The target, a dinitrogenase iron-molybdenum cofactor biosynthesis domain-containing protein from Methanomassiliicoccales: MEADKPRMTLDGYYHWISVNGERYEMDVIIHRDGSVTERFEELSIPYKYGFHIPLSEAELDFLKQEKPKKVIIGCGYKGMMDLTLGAKEFMKSFDYVAKTTQDAIQIINEGKEQDFVAIMHVKC

The starting binder, an antibody Fv: VH: EVQLQQSGVELVRAGSSVKMSCKASGYTFTLYQINWVKQRPGQGLEWIGYNNPANGVTTYNEKFKGKTTLTVDKSSNTAYMQLRSLTSEDSAVYFCAREDYRLDNGALDYWGQGTTLTVSS VL: DIQMTQIPSSLSASLGDRVSISCRASQDIYEDLNWYQQKPDGTIKLLIYFADSLHSGVPSRFSGSGSGTDYSLTISNLEQEDIATYFCQQFDYDTLTFGGGTKLEIK

Computed backbone of the complex, before any changes:
């Protein structure tokens, strides 16, 4: 019995994430088509009212164009990246999960849904 | 080139207040937090707090909350620190320093030259 | 707050020597440890971030290492310009904490 081929294979530890063997040392977006780009983190700096830059609605407009079946949010290896209230409101029109980055990696590697966008915070 | 230019030497009387400045250039001011650090003569470095220029929010080391006020002026790319109720314990060099949000570990990648404050009785 | 203990407080060495400076945290800081150089004129610059990554423009004779609670800065082939005080620093997302500093002198 051949095993299913996962769409992507991820690994990571604090400070980095690897996507199909390519290492990234910053926060990334894994797009619906599988391409990887840097997170739009600078757009959330005006929303930093505490010690951590959150994921704000200002970063999320690209999801309206991609329209993925699922959004997977890695909130850091210690889970310290919060979503703003505006981001949570924006995300109501999406099927999404927000987990630690280790758990998000595991969800993607399990491969149950291949039509996704992931936003992955690789620090705390 | 990133530069943080601090205001000049201050000699002030005990009990008064002082406000010093840190003018930033060579980068987008609102993308980086400004930290302030105290160094008493012959001593180590002590963190005072930081300000987010994008929204004006400050976070203070609890030790300094009643002593200091941190502000920014986005139109002039300048951060300010005010010290009040000055005592001889406030005599020190005060640095401003930029925090690189991309490192996300509190690294202060560029520093001002320091402002020396001497409080006289 | 995390306490940072830096050893030694002062160090005297010769040109061309290899020296190491130690920094210990009171709990695991997960390699979130930075190093700074303060020259005798008072100017400060970042040398090393994230325990072992050289900041732009820093000579390769500087290196950082460590994990958990124990970290070190190593300077190989000491040069006259390396006369300075060196500080470690961490951020626990509440307080930035500096080590007490190590004053390096050249014999």
């Amino acid at each position: 019995m051949e095993a299913d081929k996962p769409r992507m294979t991820l690994d990571g530890y604090y400070h980095w994430i690897s996507v199909n063997g390519e290492r990234y040392e910053m926060d990334v977006i894994i797009h619906r088509d599988g391409s990887v780009t840097e997170r739009f983190e600078e757009l959330s700096i005006p929303y930093k009212y505490g010690f951590h830059i959150p994921l704000s609605e200002a970063e999320l407009d690209f999801l309206k164009q991609e329209k993925p079946k699922k959004v997977i949010i890695g909130c850091g290896y210690k889970g310290m990246m919060d979503l703003t209230l505006g981001a949570k409101e924006f995300m109501k029109s999406f099927d999404y999960v927000a987990k630690t980055t280790q758990d998000a990696i595991q969800i993607i590697n399990e491969g149950k849904e291949q039509d996704f966008v992931a936003i992955m915070h690789v620090k705390c | 080139e990133v530069q943080l230019q601090q205001s000049g030497v201050e000699l002030v009387r005990a009990g008064s207040s002082v406000k010093m400045s840190c003018k930033a250039s060579g980068y987008t001011f609102t993308l980086y937090q400004i930290n302030w650090v105290k160094q008493r003569p012959g001593q180590g470095l002590e963190w005072i707090g930081y300000n987010n220029p994008a929204n004006g929010v400050t976070t203070y080391n609890e030790k300094f909350k009643g002593k200091t006020t941190l502000t920014v002026d986005k139109s002039s790319n300048t951060a300010y620190m005010q010290l009040r109720s000055l005592t001889s314990e406030d005599s020190a060099v005060y640095f401003c320093a930029r925090e690189d949000y991309r490192l996300d570990n509190g690294a202060l990648d560029y520093w001002g030259q320091g402002t020396t404050l001497t409080v006289s009785s | 707050d995390i306490q940072m203990t830096q050893i030694p407080s002062s160090l005297s060495a010769s040109l061309g020597d290899r020296v190491s400076i130690s920094c210990r945290a009171s709990q695991d800081i997960y390699e979130d440890l930075n190093w700074y150089q303060q020259k005798p004129d008072g100017t400060i610059k970042l040398l090393i971030y994230f325990a072992d990554s050289l900041h732009s423009g820093v000579p390769s004779r500087f290196s950082g290492s460590g994990s958990g609670t124990d970290y070190s800065l190593t300077i190989s082939n000491l040069e006259q310009e390396d006369i300075a005080t060196y500080f470690c620093q961490q951020f626990d997302y509440d307080t930035l904490t500096f080590g007490g500093g190590t004053k390096l002198e050249i014999k």

The site centred on a short helical stretch of the target, bearing I45 and P46, and the loop that followed it, from K48 to I53. The heavy chain met the helix and the start of this loop, and both chains closed around F51. The light chain also reached Y14, H15, K78 and C124, while the backbone of CDR-H3 hydrogen-bonded to K123.

Binder residues are marked HC (heavy chain) or LC (light chain), and unmarked residues belong to the target. Numbering is sequential along each chain and follows no antibody scheme. All structures and binding outcomes were computed, and none was measured.

## Step 1: LC S53R and LC Y93K

LC S53R with LC Y93K made the predicted binding neither tighter nor looser than that of the parent, the best design so far. The arginine formed a salt bridge with E25 but sat near the like charge of R23. The lysine gave up the tyrosine's packing against H52 and C124. Gains and losses may have cancelled, and the parent was kept.

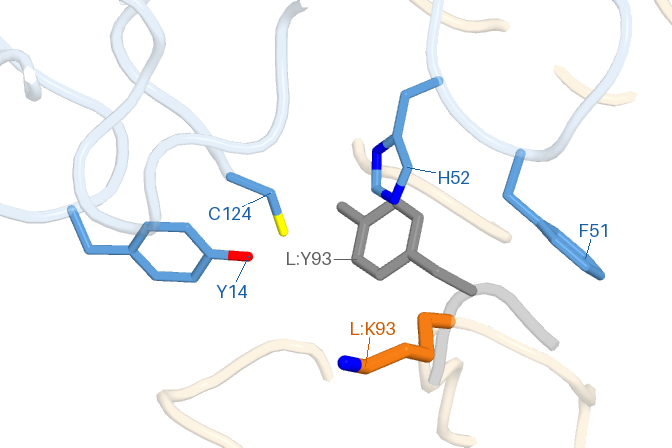
LC Y93K is shown with the old side chain in gray, the new one in orange, and target residues Y14, F51, H52 and C124 in blue. Dashes in these pictures mark polar contacts in a single prediction; the text counts only contacts that most of the models share.

## Step 2: HC Y50R and LC Y93Q

With HC Y50R and LC Y93Q, the binder ended up binding worse in the model. The arginine still lay against F51, while the glutamine exchanged H52 and C124 for M80. Losing two aromatic rings beside an aromatic loop plausibly cost packing, though the two effects could not be separated. Neither replacement was retained.

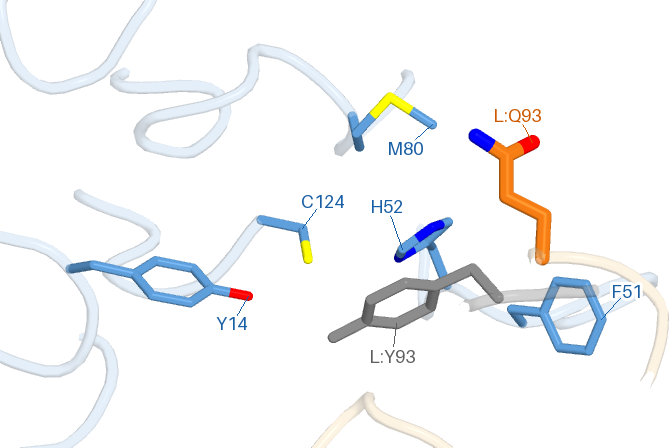
LC Y93Q is shown with Y14, F51, H52, M80 and C124.

## Step 3: LC D32S and LC Y93H

LC D32S and LC Y93H were predicted to impair binding severely and were dropped. In the parent, LC D32 hydrogen-bonded to Y14, and LC Y93 rested on H52 and C124. Smaller side chains may have fallen short of these partners, but the variant could not be placed reliably on the target.

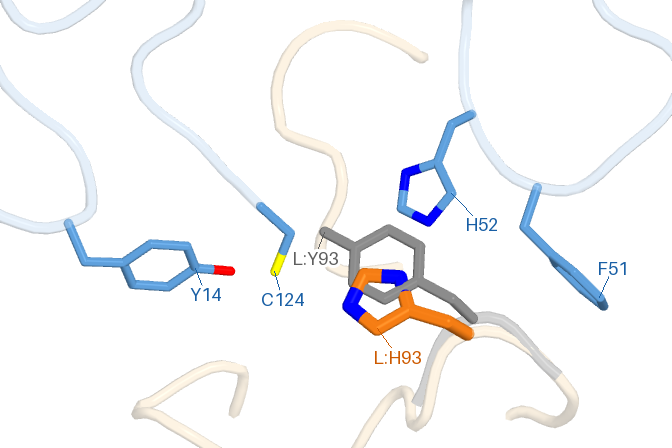
LC Y93H is shown with Y14, F51, H52 and C124.

## Step 4: HC L31R

HC L31R made a far looser binder by prediction, and the parent stood. The leucine in CDR-H1 had made a nonpolar contact with I45 on the helix. No dependable complex emerged with arginine, suggesting that a long, charged side chain was poorly suited to this hydrophobic spot.

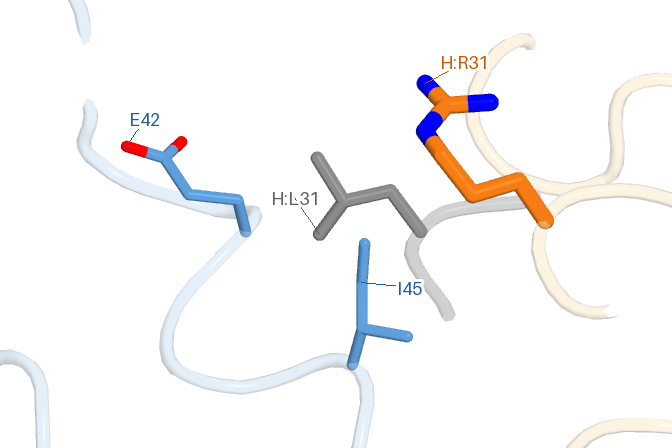
HC L31R is shown with E42 and I45.

## Step 5: HC N52M and LC Y30G

As for HC N52M with LC Y30G, computed binding ended up much worse, and both were discarded. HC N52 had hydrogen-bonded to the backbone of I45 and K48, and LC Y30 had leaned on K78. Methionine lacks the amide and glycine the ring, so either loss could have mattered. The modelled complex was too uncertain to say which.

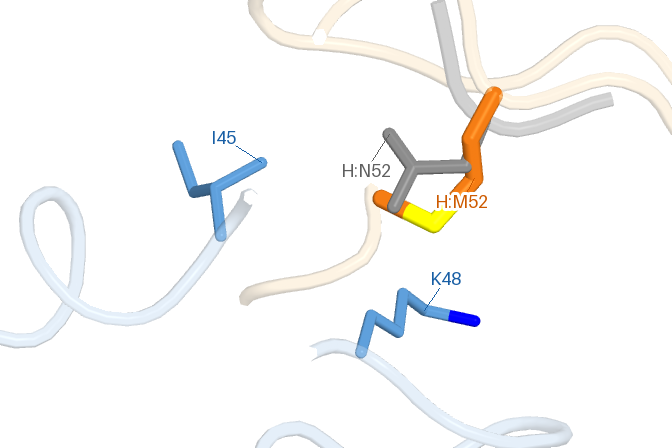
HC N52M is shown with I45 and K48.

## Step 6: HC Q33N

HC Q33N impaired predicted binding and was not kept. Glutamine had packed against K48 and hydrogen-bonded to it, whereas asparagine, one methylene shorter, only grazed K48 and G50. HC E99 gained a salt bridge to K48, but in this parent that apparently did not repay the lost reach.

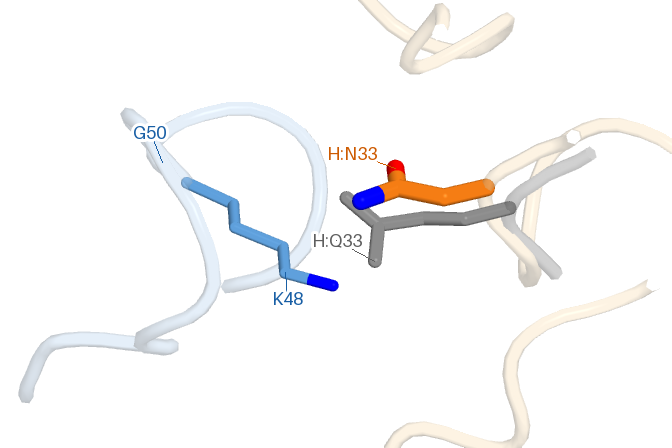
HC Q33N is shown with K48 and G50.

## Step 7: HC V57P, LC S53R, LC F91A and LC Y93K

Together, HC V57P, LC S53R, LC F91A and LC Y93K made a tighter binder in the model, and it became the parent. The proline touched K48 as well as Y49, the alanine kept contact with F51, and the arginine lay near R23. LC K93 left H52 and C124 for M80 and formed a backbone-to-backbone hydrogen bond with F51. HC E99 gained a salt bridge to K48, while some heavy-chain hydrogen bonds to P46 and K48 were lost.

The arginine and lysine had been neutral as a pair in step 1. The proline, the alanine or both may therefore have let the target loop settle differently, but no replacement was tested alone.

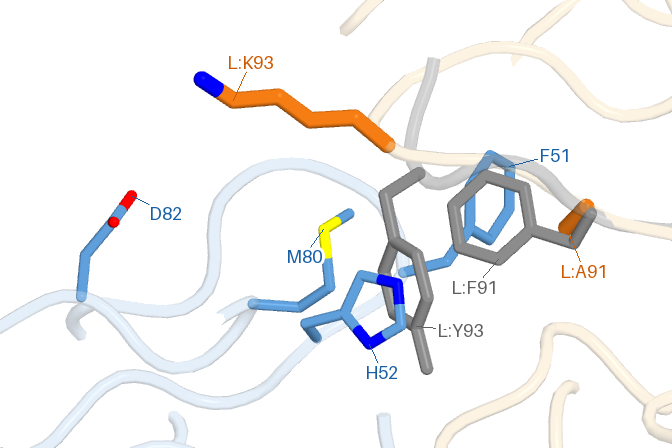
LC Y93K and LC F91A are shown with F51, H52, M80 and D82, with the old binder laid onto the new pose.

## Step 8: HC L103G and LC Y30L

With HC L103G and LC Y30L, predicted binding ended up worse, and the parent remained. LC L30 kept the tyrosine's contacts with Y14 and K78 but lost C124. HC position 103 made only glancing contact before and after, yet neighbouring HC D104 lost hydrogen bonds to H52 and I53. A more flexible CDR-H3 or the missing ring could have been responsible.

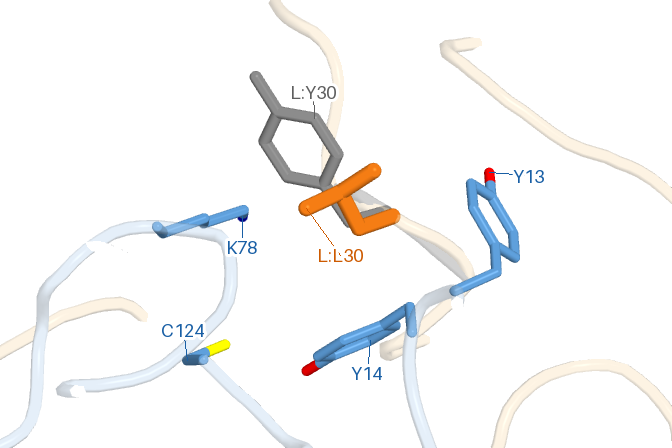
LC Y30L is shown with Y13, Y14, K78 and C124.

## Step 9: HC L31V and HC A54L

HC L31V and HC A54L were computed to impair binding and were set aside. The two positions still met I45 and P46 respectively, but HC N52 traded its hydrogen bond to the backbone of I45 for one to that of K48. The altered shapes may have shifted the fit against the helix, even though both side chains stayed nonpolar.

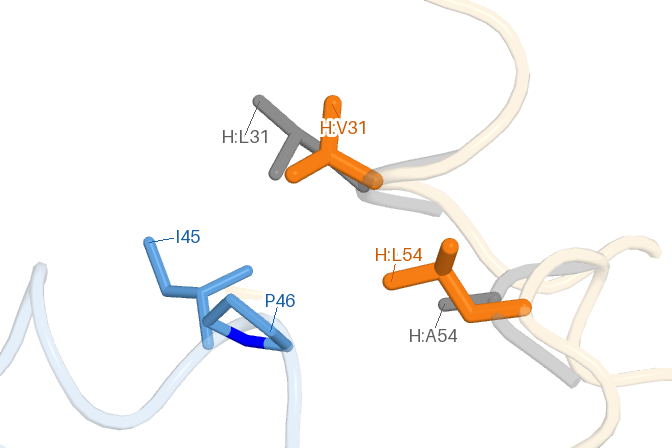
HC L31V and HC A54L are shown with I45 and P46, with the old binder laid onto the new pose.

## Step 10: HC L31M, HC E99L, HC R102N and LC D92I

HC L31M, HC E99L, HC R102N and LC D92I gave a much looser predicted binder, and none was carried forward. There was no trustworthy structure to inspect. Leucine could not have preserved the salt bridge from HC E99 to K48, which offered one explanation. However, HC L31 on I45, HC R102 at K123 and LC D92 near F51 had all changed too.

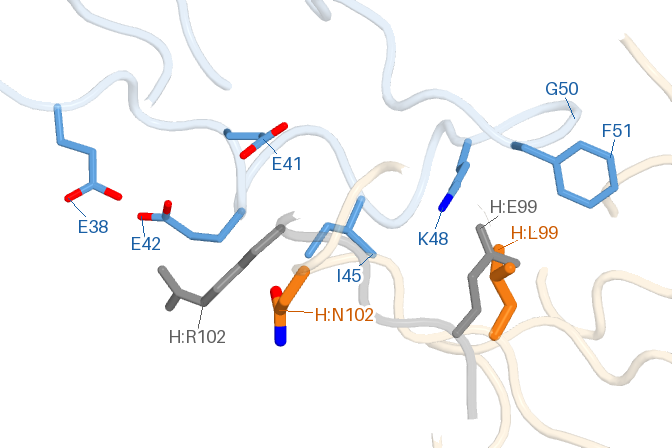
HC E99L and HC R102N are shown with target residues including E41, E42, I45, K48 and F51.

## Step 11: HC D104S

As for HC D104S, the binder ended up binding better by prediction and became the parent. The aspartate had hydrogen-bonded to H52, I53 and H121, whereas serine merely brushed K123. In exchange, the backbones of HC Y101 and HC L103 gained hydrogen bonds to K123, and HC Q33 recovered its bond to K48. A small, neutral residue may have let CDR-H3 seat better while avoiding the cost of stripping water from a carboxylate.

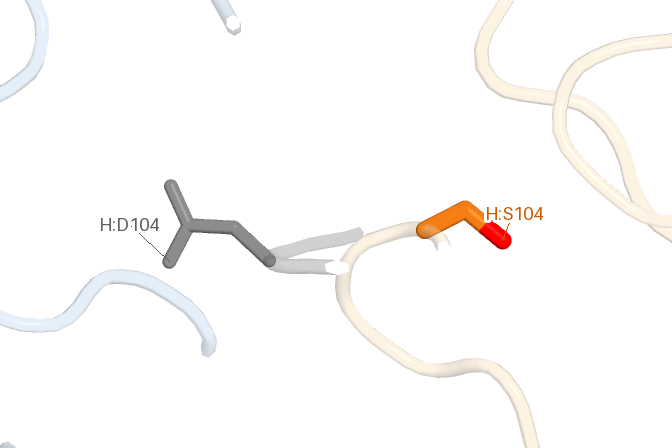
HC D104S is shown with the old binder laid onto the new pose and no target residue near enough to draw.

## Step 12: HC Q33R and HC L103M

HC Q33R with HC L103M sharply impaired modelled binding, leaving no reliable pose, and was rejected. The arginine put a bulky positive group where glutamine had bonded to the positive K48, making repulsion or crowding a reasonable suspicion. HC L103 had bound K123 through its backbone, which methionine could in principle also do, although its part remained untested.

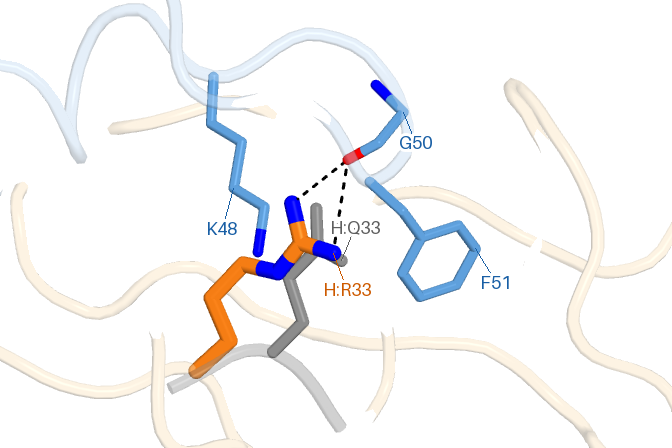
HC Q33R is shown with K48, G50 and F51.

## Step 13: HC Q33N, HC P57V, LC R53S and LC K93Y

HC Q33N and the reversions HC P57V, LC R53S and LC K93Y left predicted binding neither tighter nor looser, so the parent stayed. Contact with K48 thinned, and the salt bridges that LC R53 and LC K93 had by then formed with E25 and D82 disappeared. The tyrosine kept the backbone bond to F51 and packed against H52, while HC N55 gained contacts with P46.

These exchanges may have balanced. They also hinted that LC F91A, the only replacement left from step 7, had mattered there, though other differences prevented a firm assignment.

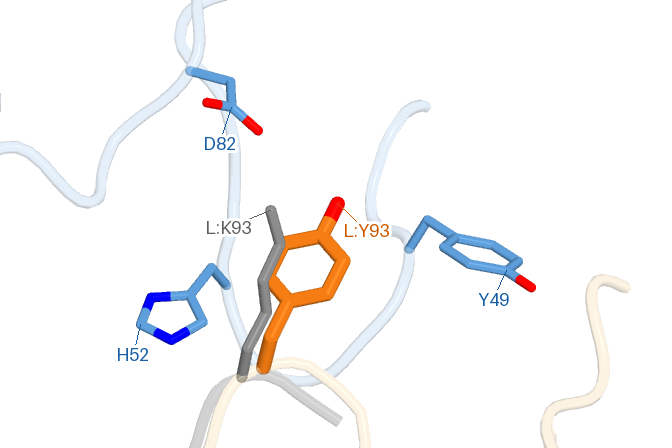
LC K93Y is shown with Y49, H52 and D82.

## Step 14: LC D92S

With LC D92S, the binder was expected to bind about as well as before, and the replacement was not adopted. The aspartate had only skimmed F51, and the serine gained a hydrogen bond from its backbone to H52. Lost bonds from HC Q33 to K48 and from LC K93 to F51 probably offset this.

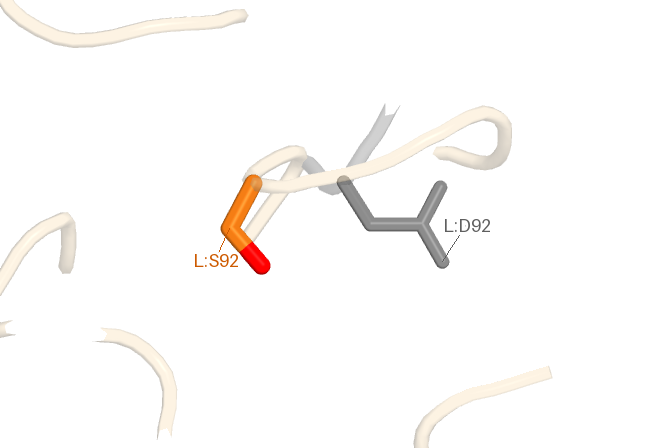
LC D92S is shown with no target residue near enough to draw.

## Step 15: LC D94Y

LC D94Y greatly impaired predicted binding and was dropped. The aspartate had sat at the edge of G50 and F51. Tyrosine packed against G50, but HC W47 and HC Y50 lost F51, and HC P57 lost Y49. The added ring seemed to wedge the target loop away from the heavy chain.

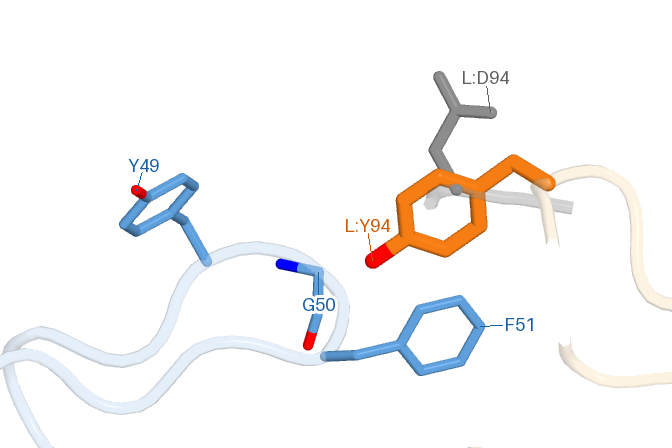
LC D94Y is shown with Y49, G50 and F51, with the old binder laid onto the new pose.

## Step 16: HC Q33E and LC D32H

HC Q33E with LC D32H made a far looser binder in the model, and the parent was retained. The glutamate formed a salt bridge with K48, but the histidine lost the aspartate's contact with H15. HC L31 also left I45, and the backbone bonds from HC Y101 and HC L103 to K123 gave way to one from HC R102. The new charge pair apparently could not offset this wider disturbance, which either replacement might have caused.

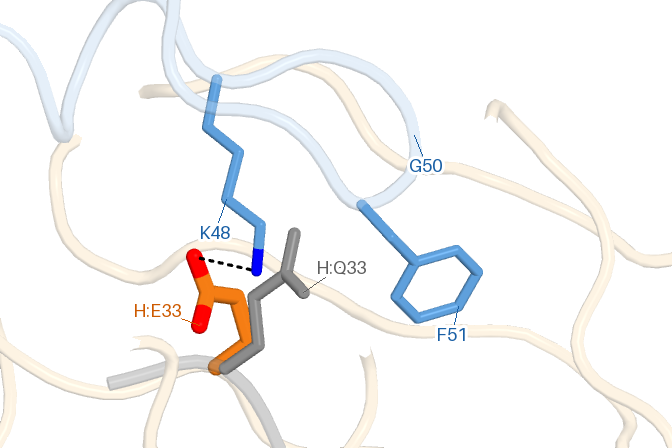
HC Q33E is shown with K48, G50 and F51.

## Step 17: HC T58S and HC D100N

With HC T58S and HC D100N, computed binding ended up better, and both were kept. Neither original residue had a persistent target contact, and afterwards only the serine grazed Y49. Elsewhere, HC A54 gained packing on I45, and HC T59 hydrogen-bonded to the backbone of G50. Direct contacts did not explain the gain, which may have come from adjusted loop conformations.

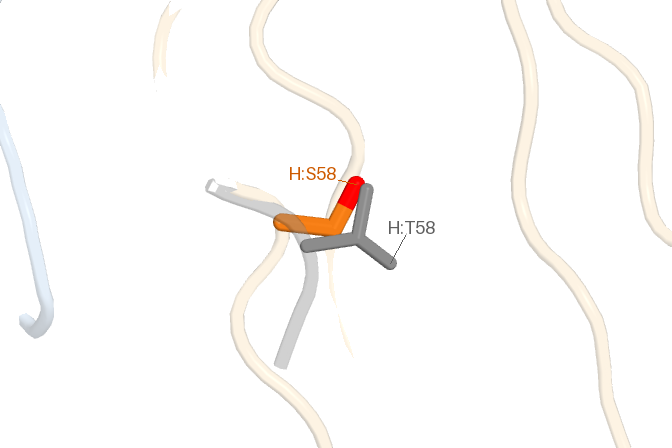
HC T58S is shown with no target residue near enough to draw.

## The resulting design

The best design came from step 17 and was predicted to bind far better than the start, with a confidently modelled interface. It carried HC V57P, HC T58S, HC D100N, HC D104S, LC S53R, LC F91A and LC Y93K.

Its sequence: VH: EVQLQQSGVELVRAGSSVKMSCKASGYTFTLYQINWVKQRPGQGLEWIGYNNPANGPSTYNEKFKGKTTLTVDKSSNTAYMQLRSLTSEDSAVYFCARENYRLSNGALDYWGQGTTLTVSS VL: DIQMTQIPSSLSASLGDRVSISCRASQDIYEDLNWYQQKPDGTIKLLIYFADRLHSGVPSRFSGSGSGTDYSLTISNLEQEDIATYFCQQADKDTLTFGGGTKLEIK

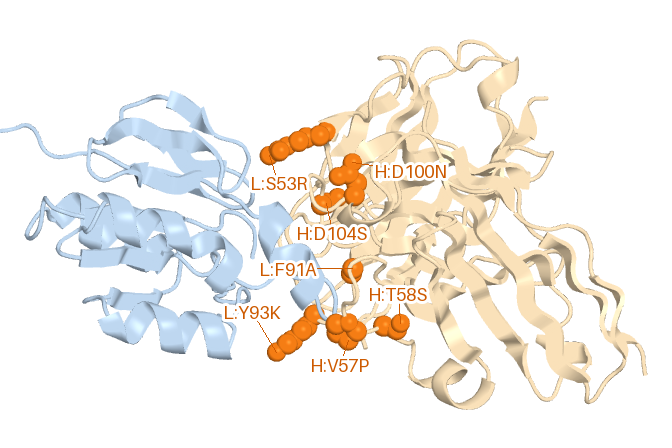
The whole final complex is shown with the target in pale blue, the binder in pale orange, and side chains that differ from the start as orange spheres.

## What the predictions favored

At the helix, the predictions favored closely fitted nonpolar side chains, HC L31 on I45 and the small HC A54 on I45 and P46, with the amide of HC N52 bonding to the backbone. K48 was served by the acidic HC E99 and the neutral, polar HC Q33. F51 lay among the aromatic HC W47 and HC Y50 and the aliphatic LC A91 and LC L96, with its backbone bonded to that of LC position 93.

At K123, they favored backbone hydrogen bonds from HC Y101 and HC L103, with serine preferred to aspartate at HC position 104. The aromatic LC Y30 and LC F50 covered the flank around Y14 and H15, while salt bridges to E25 and D82 appeared dispensable.

The clearest things to avoid were arginine at HC position 31 and a bulky ring at LC position 94. Combined replacements also cautioned, less directly, against either charge at HC position 33 and against losing HC N52, HC E99 or LC D32. Overall, the predictions favored keeping the target segment from I45 to F51 well seated over adding any single contact.